# Nanobody replacements at a helix and loop surface of MraZ

A phenylalanine sits among methionines and a leucine in a helical stretch of the target, the transcriptional regulator MraZ from Neisseriaceae. The site also takes in a loop carrying both acidic and basic side chains.

Target sequence: MFGGVHELSIDSKGRLAIPAKFRDLLVRHYTPSLVVTVEARTHLVMYPEAEWQKTAENLQAMNVSGNPAARMFRDLMLNHAETLDLDASGRILLPPSLRRRVQFDKEVTLVGRADRLELWNRERWEANMNAVLDMDPDELAEQLDKAGFRL

Starting nanobody sequence: QVQLVESGGGLVQAGGSLRLSCAASGRTDLIDIMGWFRQAPGKEREFVAAILIGFEPPYYADSVKGRFTISRDNAKNTVYLQMNSLKPEDTAVYYCAALLFLFIFNSFNEDSFYWGQGTQVTVSS

In silico complex, binder last:
């Protein structure tokens, strides 16, 4: 189970050191690799290979007829997926195309989300958190209801 | 919040062209999708074209593919719809739409979009 928020840096060659606690989880429960893709321009998502397989099957099974946003989301995630192996030092090399797409600087925030990781530009992570935290409570409740979440 | 302002609608003869603009303001750094929908009198709103911000290619409804082109200003926050070879069937109110928080809410229905006020496009035969 991936958890927590970690402030990290990408090196000049585009490598990111995966925190030891996440590396240990990968070795014990998965494989020493991560499938990276995008679901928005704000961040990258990274899955253990087994978790990506489940997600990819769900995405392929989605009924996207008459739903352009769902079709765009499915295509985005499936078409940009790349498998990254951890090197001997526990680093991954982020593809330059994906780094440009989400406009990464050196400073990043790595977020554990149970079965996946998210990698954000640090300033963009703060802006996203502030936008949600500053949302009118009535508007937030409406958006959650439209999305089918239960509180 | 996001505010969307459309412009560029009007009256044009069949076979003609129009270019719609949509300027977004507010929390535009959180926009994931921008696009165009249209609603003809007595019909349901239908998808026209959309851009997933930062990604290619744009998406088009089959009825406009090859005739319409959606694009985004390199300075960001403005999308355009170039409508060529217009037909009387293209007569509608055209709405700019934006989807924010795609990742957070994971909602794809039209009720999750932010909408402009719309701009009338009328294609005379």
């Amino acid at each position: 189970m991936f958890g927590g928020v970690h402030e990290l840096s990408i090196d000049s060659k585009g490598r990111l050191a995966i925190p030891a606690k996440f590396r240990d989880l990968l070795v014990r429960h998965y494989t020493p690799s991560l499938v990276v893709t995008v679901e928005a321009r704000t961040h990258l998502v990274m899955y253990p290979e087994a978790e990506w397989q489940k997600t990819a099957e769900n995405l392929q099974a989605m009924n996207v007829s008459g739903n352009p946003a769902a079709r765009m989301f499915r295509d985005l995630m499936l078409n940009h997926a790349e498998t990254l192996d951890l090197d001997a030092s526990g680093r991954i090399l982020l593809p330059p195309s994906l780094r440009r797409r989400v406009q990464f600087d050196k400073e990043v925030t790595l977020v554990g989300r149970a079965d996946r990781l998210e990698l954000w530009n640090r300033e963009r992570w703060e802006a996203n958190m502030n936008a949600v935290l500053d949302m009118d409570p009535d508007e937030l409740a409406e958006q959650l209801d439209k999305a089918g979440f239960r509180l | 919040q996001v505010q969307l302002v459309e412009s560029g609608g009007g009256l044009v003869q069949a076979g003609g062209s129009l270019r719609l603009s949509c300027a977004a303001s507010g929390r535009t750094d959180l926009i994931d999708i921008m696009g165009w929908f249209r609603q003809a009198p007595g019909k349901e709103r239908e998808f026209v074209a959309a851009i997933l911000i930062g990604f290619e290619p744009p998406y088009y409804a089959d009825s406009v593919k090859g005739r319409f082109t959606i694009s985004r200003d390199n300075a960001k926050n403005t999308v355009y719809l170039q409508m060529n070879s217009l037909k009387p069937e293209d007569t509608a109110v055209y709405y700019c739409a934006a989807l924010l928080f795609l990742f957070i809410f994971n909602s794809f229905n039209e009720d999750s979009f932010y909408w402009g006020q719309g701009t009338q496009v009328t294609v005379s035969s």

Numbering is sequential along each chain and follows no antibody scheme. All structures and effects here are computed predictions, plausible but untested by experiment. Each design is made from, and compared with, the best one so far, called the reference.

## CDR3 and the target's charged residues

The first design replaces D with E at position 111, in CDR3. The predicted effect on binding, judged against the starting nanobody, is a reduction. The side chain keeps its charge and gains a methylene, but neither version has a reliable pose, so contacts cannot explain the loss. The start remains the reference.

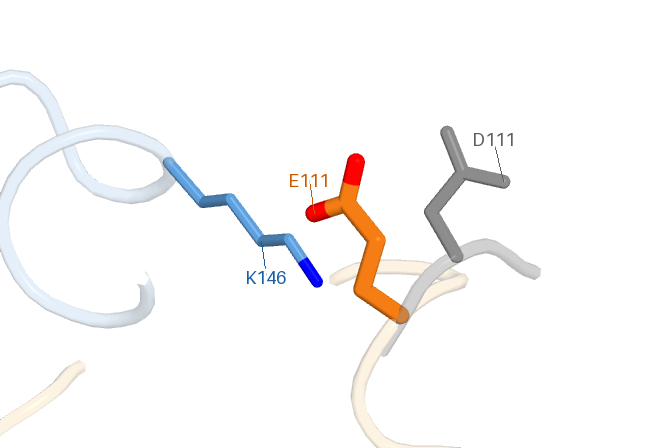
D to E at position 111 is shown with target K146, the old side chain in gray, the new in orange and the target in blue. In every panel, a dashed line is a polar contact in that particular model; the text goes by what most predictions agree on, which may be fewer bonds.

Replacing L with R at position 102, in CDR3, probably improves modelled binding greatly. The nanobody now takes a definite pose, with R102 lying against target T42 and W120 despite the like charge of target R113 nearby. Arginine's long chain and flat guanidinium may suit this partly polar, partly aromatic patch better than leucine does. This design becomes the reference.

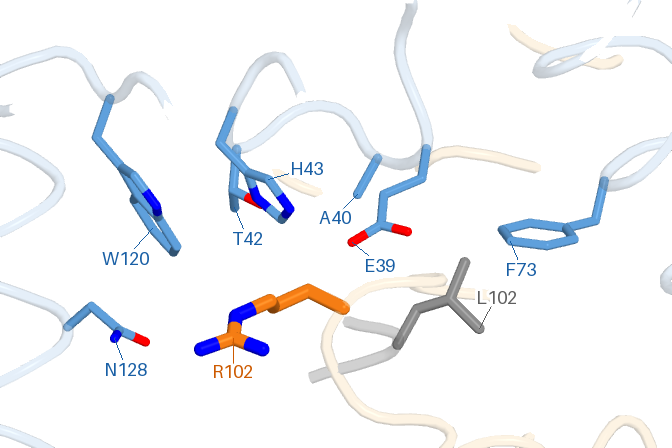
L to R at position 102 is shown with target residues including T42, H43 and W120.

## CDR1 and its neighbours around the target's R41 loop

Adding I to P at position 31 and D to E at position 32, in CDR1, with F to I at position 108, in CDR3, is expected to make binding far weaker. In the reference, binder I31 and D32 both hydrogen-bond to target R41, D32 also rests against target A40, and binder F108 covers target A69, A70 and F73. The variant has no dependable pose. A constrained backbone, a longer acid or a missing ring could each be responsible, and none is kept.

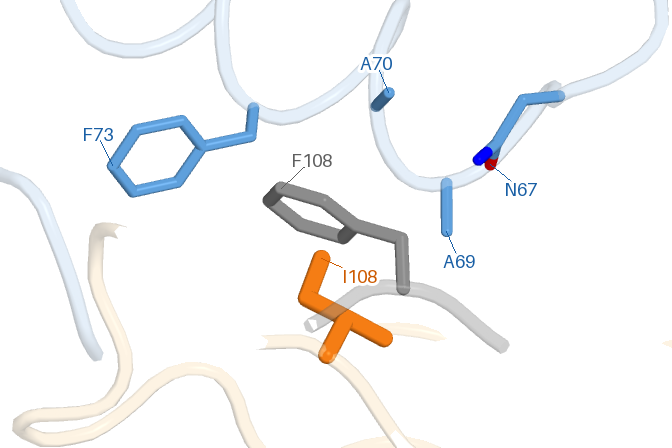
F to I at position 108, laid onto the earlier pose, is shown with target N67, A69, A70 and F73.

The next design combines L to I at position 30 (CDR1), I to V at position 53 (CDR2) and F to G at position 103 (CDR3). Its predicted effect on binding is an improvement. All three old side chains only graze the target. Now I30 sits against target T42, the V53 backbone hydrogen-bonds to target R101, and G103 brushes target E39 and F73, although binder L52 loses its packing against target M72. Shedding little-used bulk may let the loops settle closer, but no single replacement can take the credit. All three enter the reference.

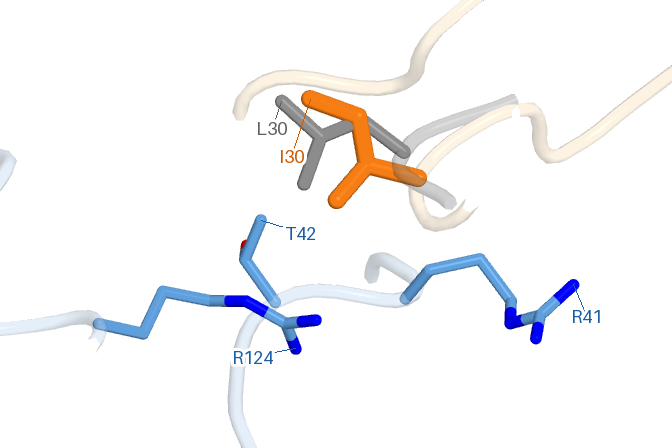
L to I at position 30 is shown with target R41, T42 and R124.

Replacing I with Q at position 31 probably impairs modelled binding severely. Where isoleucine only brushes target R41, glutamine makes a backbone hydrogen bond to it, but binder D29 loses its salt bridge to target R124. CDR1 may shift, giving up an ion pair worth more than the new bond. The reference keeps I31.

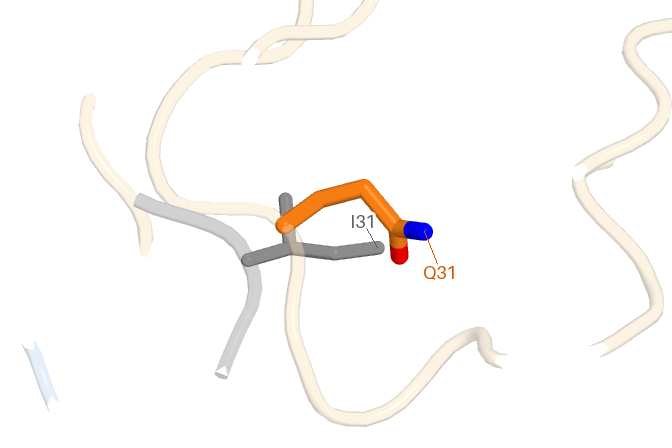
I to Q at position 31 is shown with no target residue close enough to draw.

## The hydrophobic helix face and the adjoining loop

Adding F to I at position 55, in CDR2, with G to A at position 103 and F to K at position 113, in CDR3, should make predicted binding much weaker. In the reference, F55 lies against target L76, H80 and R101, while binder G103 and F113 make only glancing contacts. The variant cannot be placed with confidence. Loss of the broad F55 ring is a plausible cause, though not an isolated one, and the reference stands.

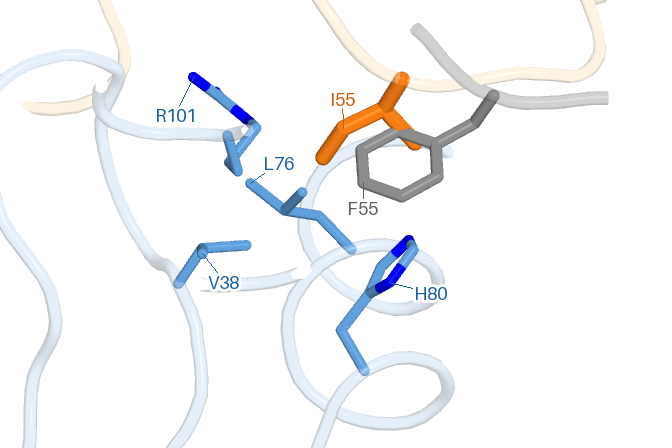
F to I at position 55 is shown with target V38, L76, H80 and R101.

The computed effect of I to V at position 33, in CDR1, is about neutral. Isoleucine contacts target A69 and M72, whereas valine, one carbon smaller, keeps only M72. The contact with A69 therefore seems to contribute little from this position. The reference retains I33.

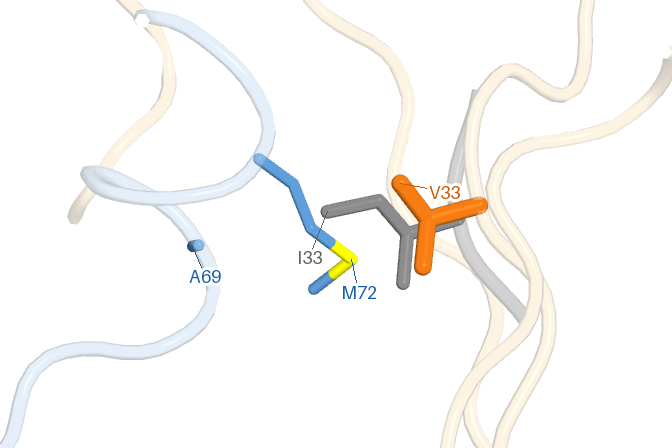
I to V at position 33 is shown with target A69 and M72.

Together, I to D at position 31 and I to W at position 104, in CDR3, probably impair modelled binding greatly. In the reference, I31 skims target R41 and the I104 backbone hydrogen-bonds to target E39. No convincing pose survives, even with an acid placed near R41. Tryptophan may be too bulky, or position 31 may again respond badly to a polar residue. Both replacements are dropped.

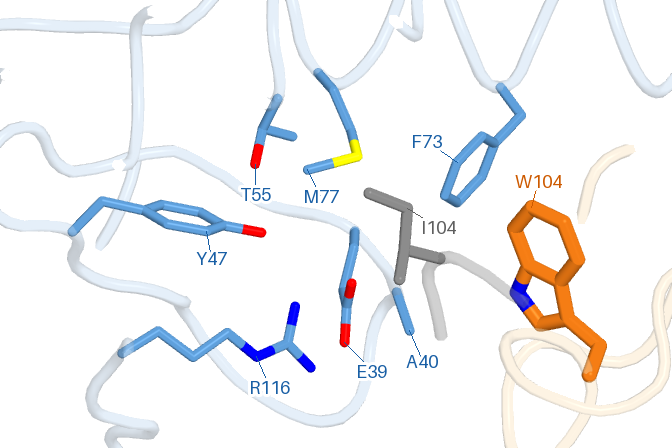
I to W at position 104, laid onto the earlier pose, is shown with target residues including E39, F73 and M77.

Adding F to Y at position 108 is expected to make binding far weaker. Phenylalanine rests on target A69, A70 and F73, and with tyrosine the nanobody has no reliable placement. The only difference is a hydroxyl, which this nonpolar patch may have neither the room nor a hydrogen-bond partner to accept. F108 stays in the reference.

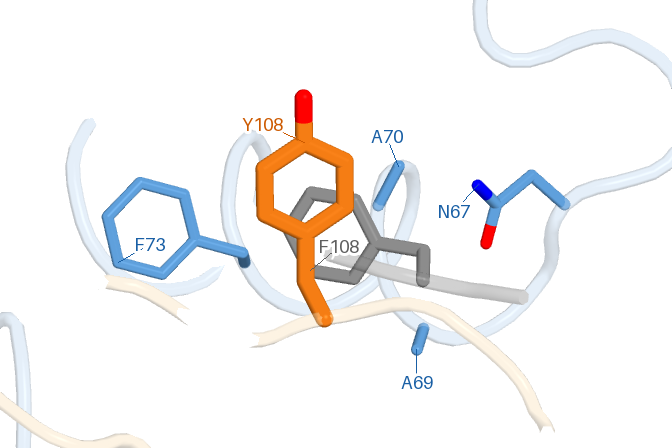
F to Y at position 108 is shown with target N67, A69, A70 and F73.

The predicted effect of I to T at position 30 with F to V at position 113 is a large reduction in binding. Beforehand, I30 meets target T42 and F113 grazes target A69; afterwards the pose is uncertain. Threonine offers less nonpolar surface and valine removes a ring, and either could matter. Neither is carried forward.

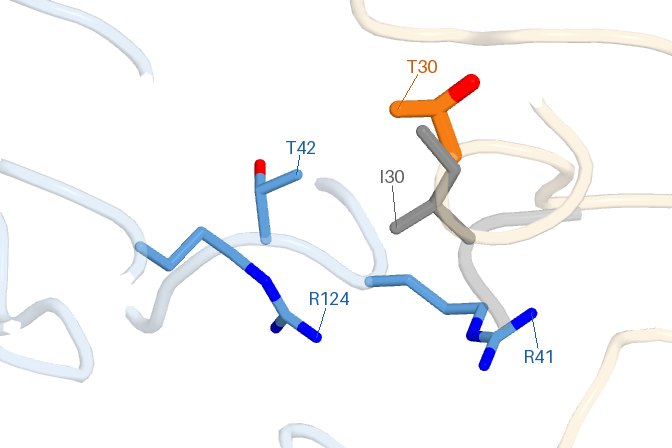
I to T at position 30 is shown with target R41, T42 and R124.

## CDR2 and CDR3 at the margins of the interface

Combining L to I at position 100 with F to G at position 105, both in CDR3, probably improves modelled binding. Neither position touches the target consistently before or after, so contacts do not explain the gain. A change in the loop's preferred shape is one possibility. Both replacements join the reference.

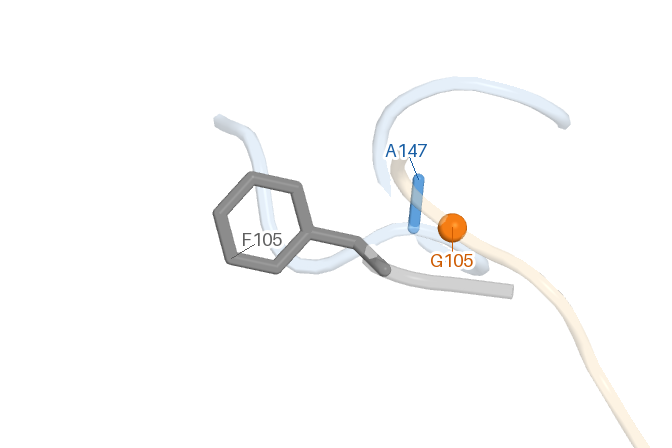
F to G at position 105 is shown with target A147.

Adding P to T at position 57, in CDR2, and F to Y at position 113 should make predicted binding tighter. Position 57 has no lasting target contact in either form, and Y113 skims target A69 just as phenylalanine does. Elsewhere, binder F55 gains packing against target V38 and L98. Removing the nearby proline may let that ring seat more deeply, though the two replacements are not tested apart. This design is the new reference.

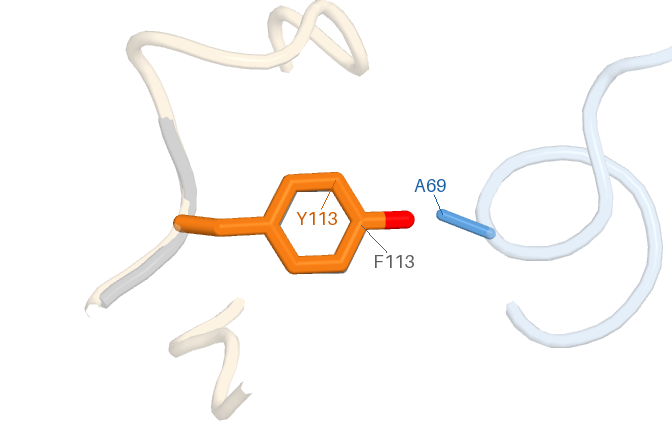
F to Y at position 113 is shown with target A69.

## Contacts around target R124, M72 and F73

The predicted effect of D to V at position 29 with I to P at position 33, both in CDR1, is a large reduction in binding. Valine loses the salt bridge to target R124, and proline keeps target M72 but not A69. Binder I31 and D32 also lose their hydrogen bonds to target R41, and D32 leaves target A40. A new contact between binder F101 and target M72 does not compensate for what looks like a general loosening of CDR1. The reference is unchanged.

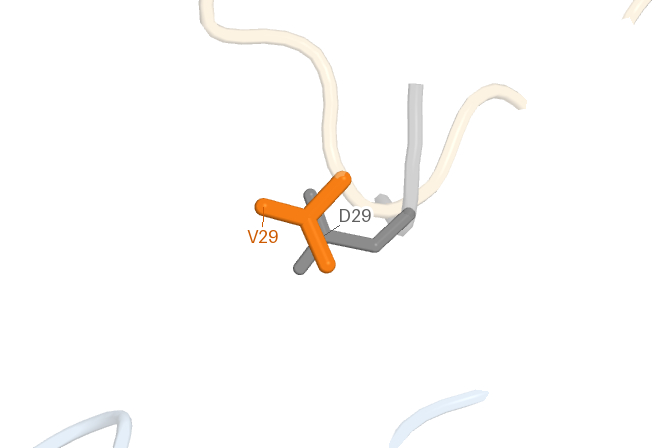
D to V at position 29 is shown with the old binder laid onto the new pose and no target residue close enough to draw.

Replacing L with W at position 52, in CDR2, probably impairs modelled binding. In the current reference, leucine contacts target M72 and L76. Tryptophan keeps both and reaches target D75 and H80 too. The wider contact brings no benefit, perhaps because the indole crowds these polar residues or shields them from water. Binder L52 stays.

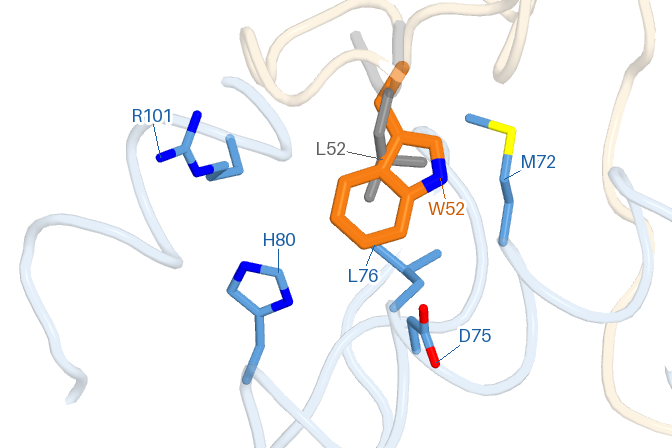
L to W at position 52 is shown with target M72, D75, L76, H80 and R101.

Adding F to I at position 101 and I to L at position 104, both in CDR3, is expected to make binding much weaker. F101 spans target A40, F73 and L76, but isoleucine reaches only F73. L104 keeps target M77 and adds F73, yet loses the backbone hydrogen bond to target E39. Binder F55 and Y59 also lose packing against target L98 and D75, respectively, suggesting a shift that spreads to CDR2. Neither replacement is kept.

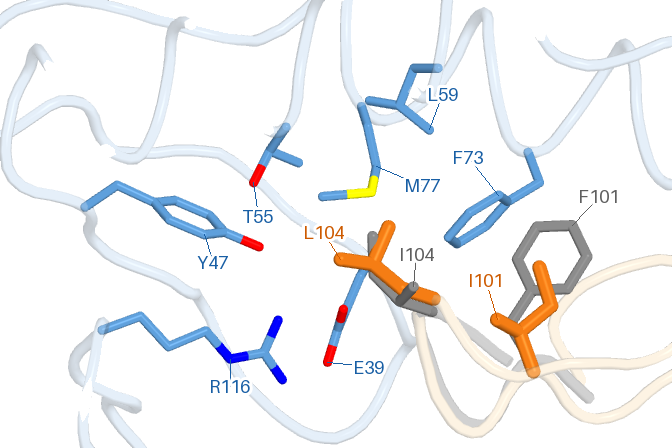
I to L at position 104 and F to I at position 101 are shown with target residues including E39, F73 and M77.

## The whole interface

The best design overall is the one that introduces T57 and Y113, and it also carries I30, V53, I100, R102, G103 and G105. It has a confident pose and is predicted to bind far better than the start.

Final sequence: QVQLVESGGGLVQAGGSLRLSCAASGRTDIIDIMGWFRQAPGKEREFVAAILVGFETPYYADSVKGRFTISRDNAKNTVYLQMNSLKPEDTAVYYCAALIFRGIGNSFNEDSYYWGQGTQVTVSS

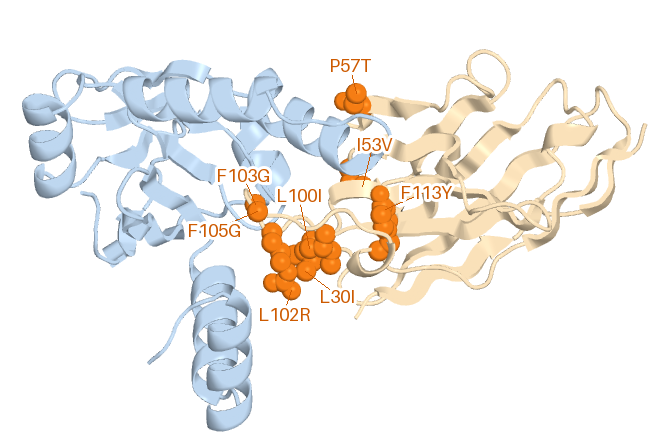
The final complex is shown with the target in pale blue, the binder in pale orange and the side chains that differ from the start as orange spheres.

The predictions favor nonpolar side chains over the target's helical face: binder F108 on A69, A70 and F73, binder F101 on F73 and L76, and binder F55 among V38, L76, H80, L98 and R101. Binder I33, A50, L52 and Y59 surround target M72, with Y59 also hydrogen-bonding to target D75, and framework F47 meets target P68.

At the basic residues, the predictions favor acids, with binder D29 paired to target R124 and binder D32 to target R101. The backbones of binder I31, V53 and I104 bond to target R41, R101 and E39, respectively. Arginine at binder position 102 gives the only gain traced to a single replacement, although its early contacts are not evident in the final interface.

Single replacements argue against a hydroxyl at binder position 108, glutamine at 31 and tryptophan at 52, while valine is tolerated at 33. Less directly, the combined designs favor glycines at 103 and 105, and disfavor removing the acid at 29, removing the rings at 55, 101 and 113, or putting proline at 31 or 33.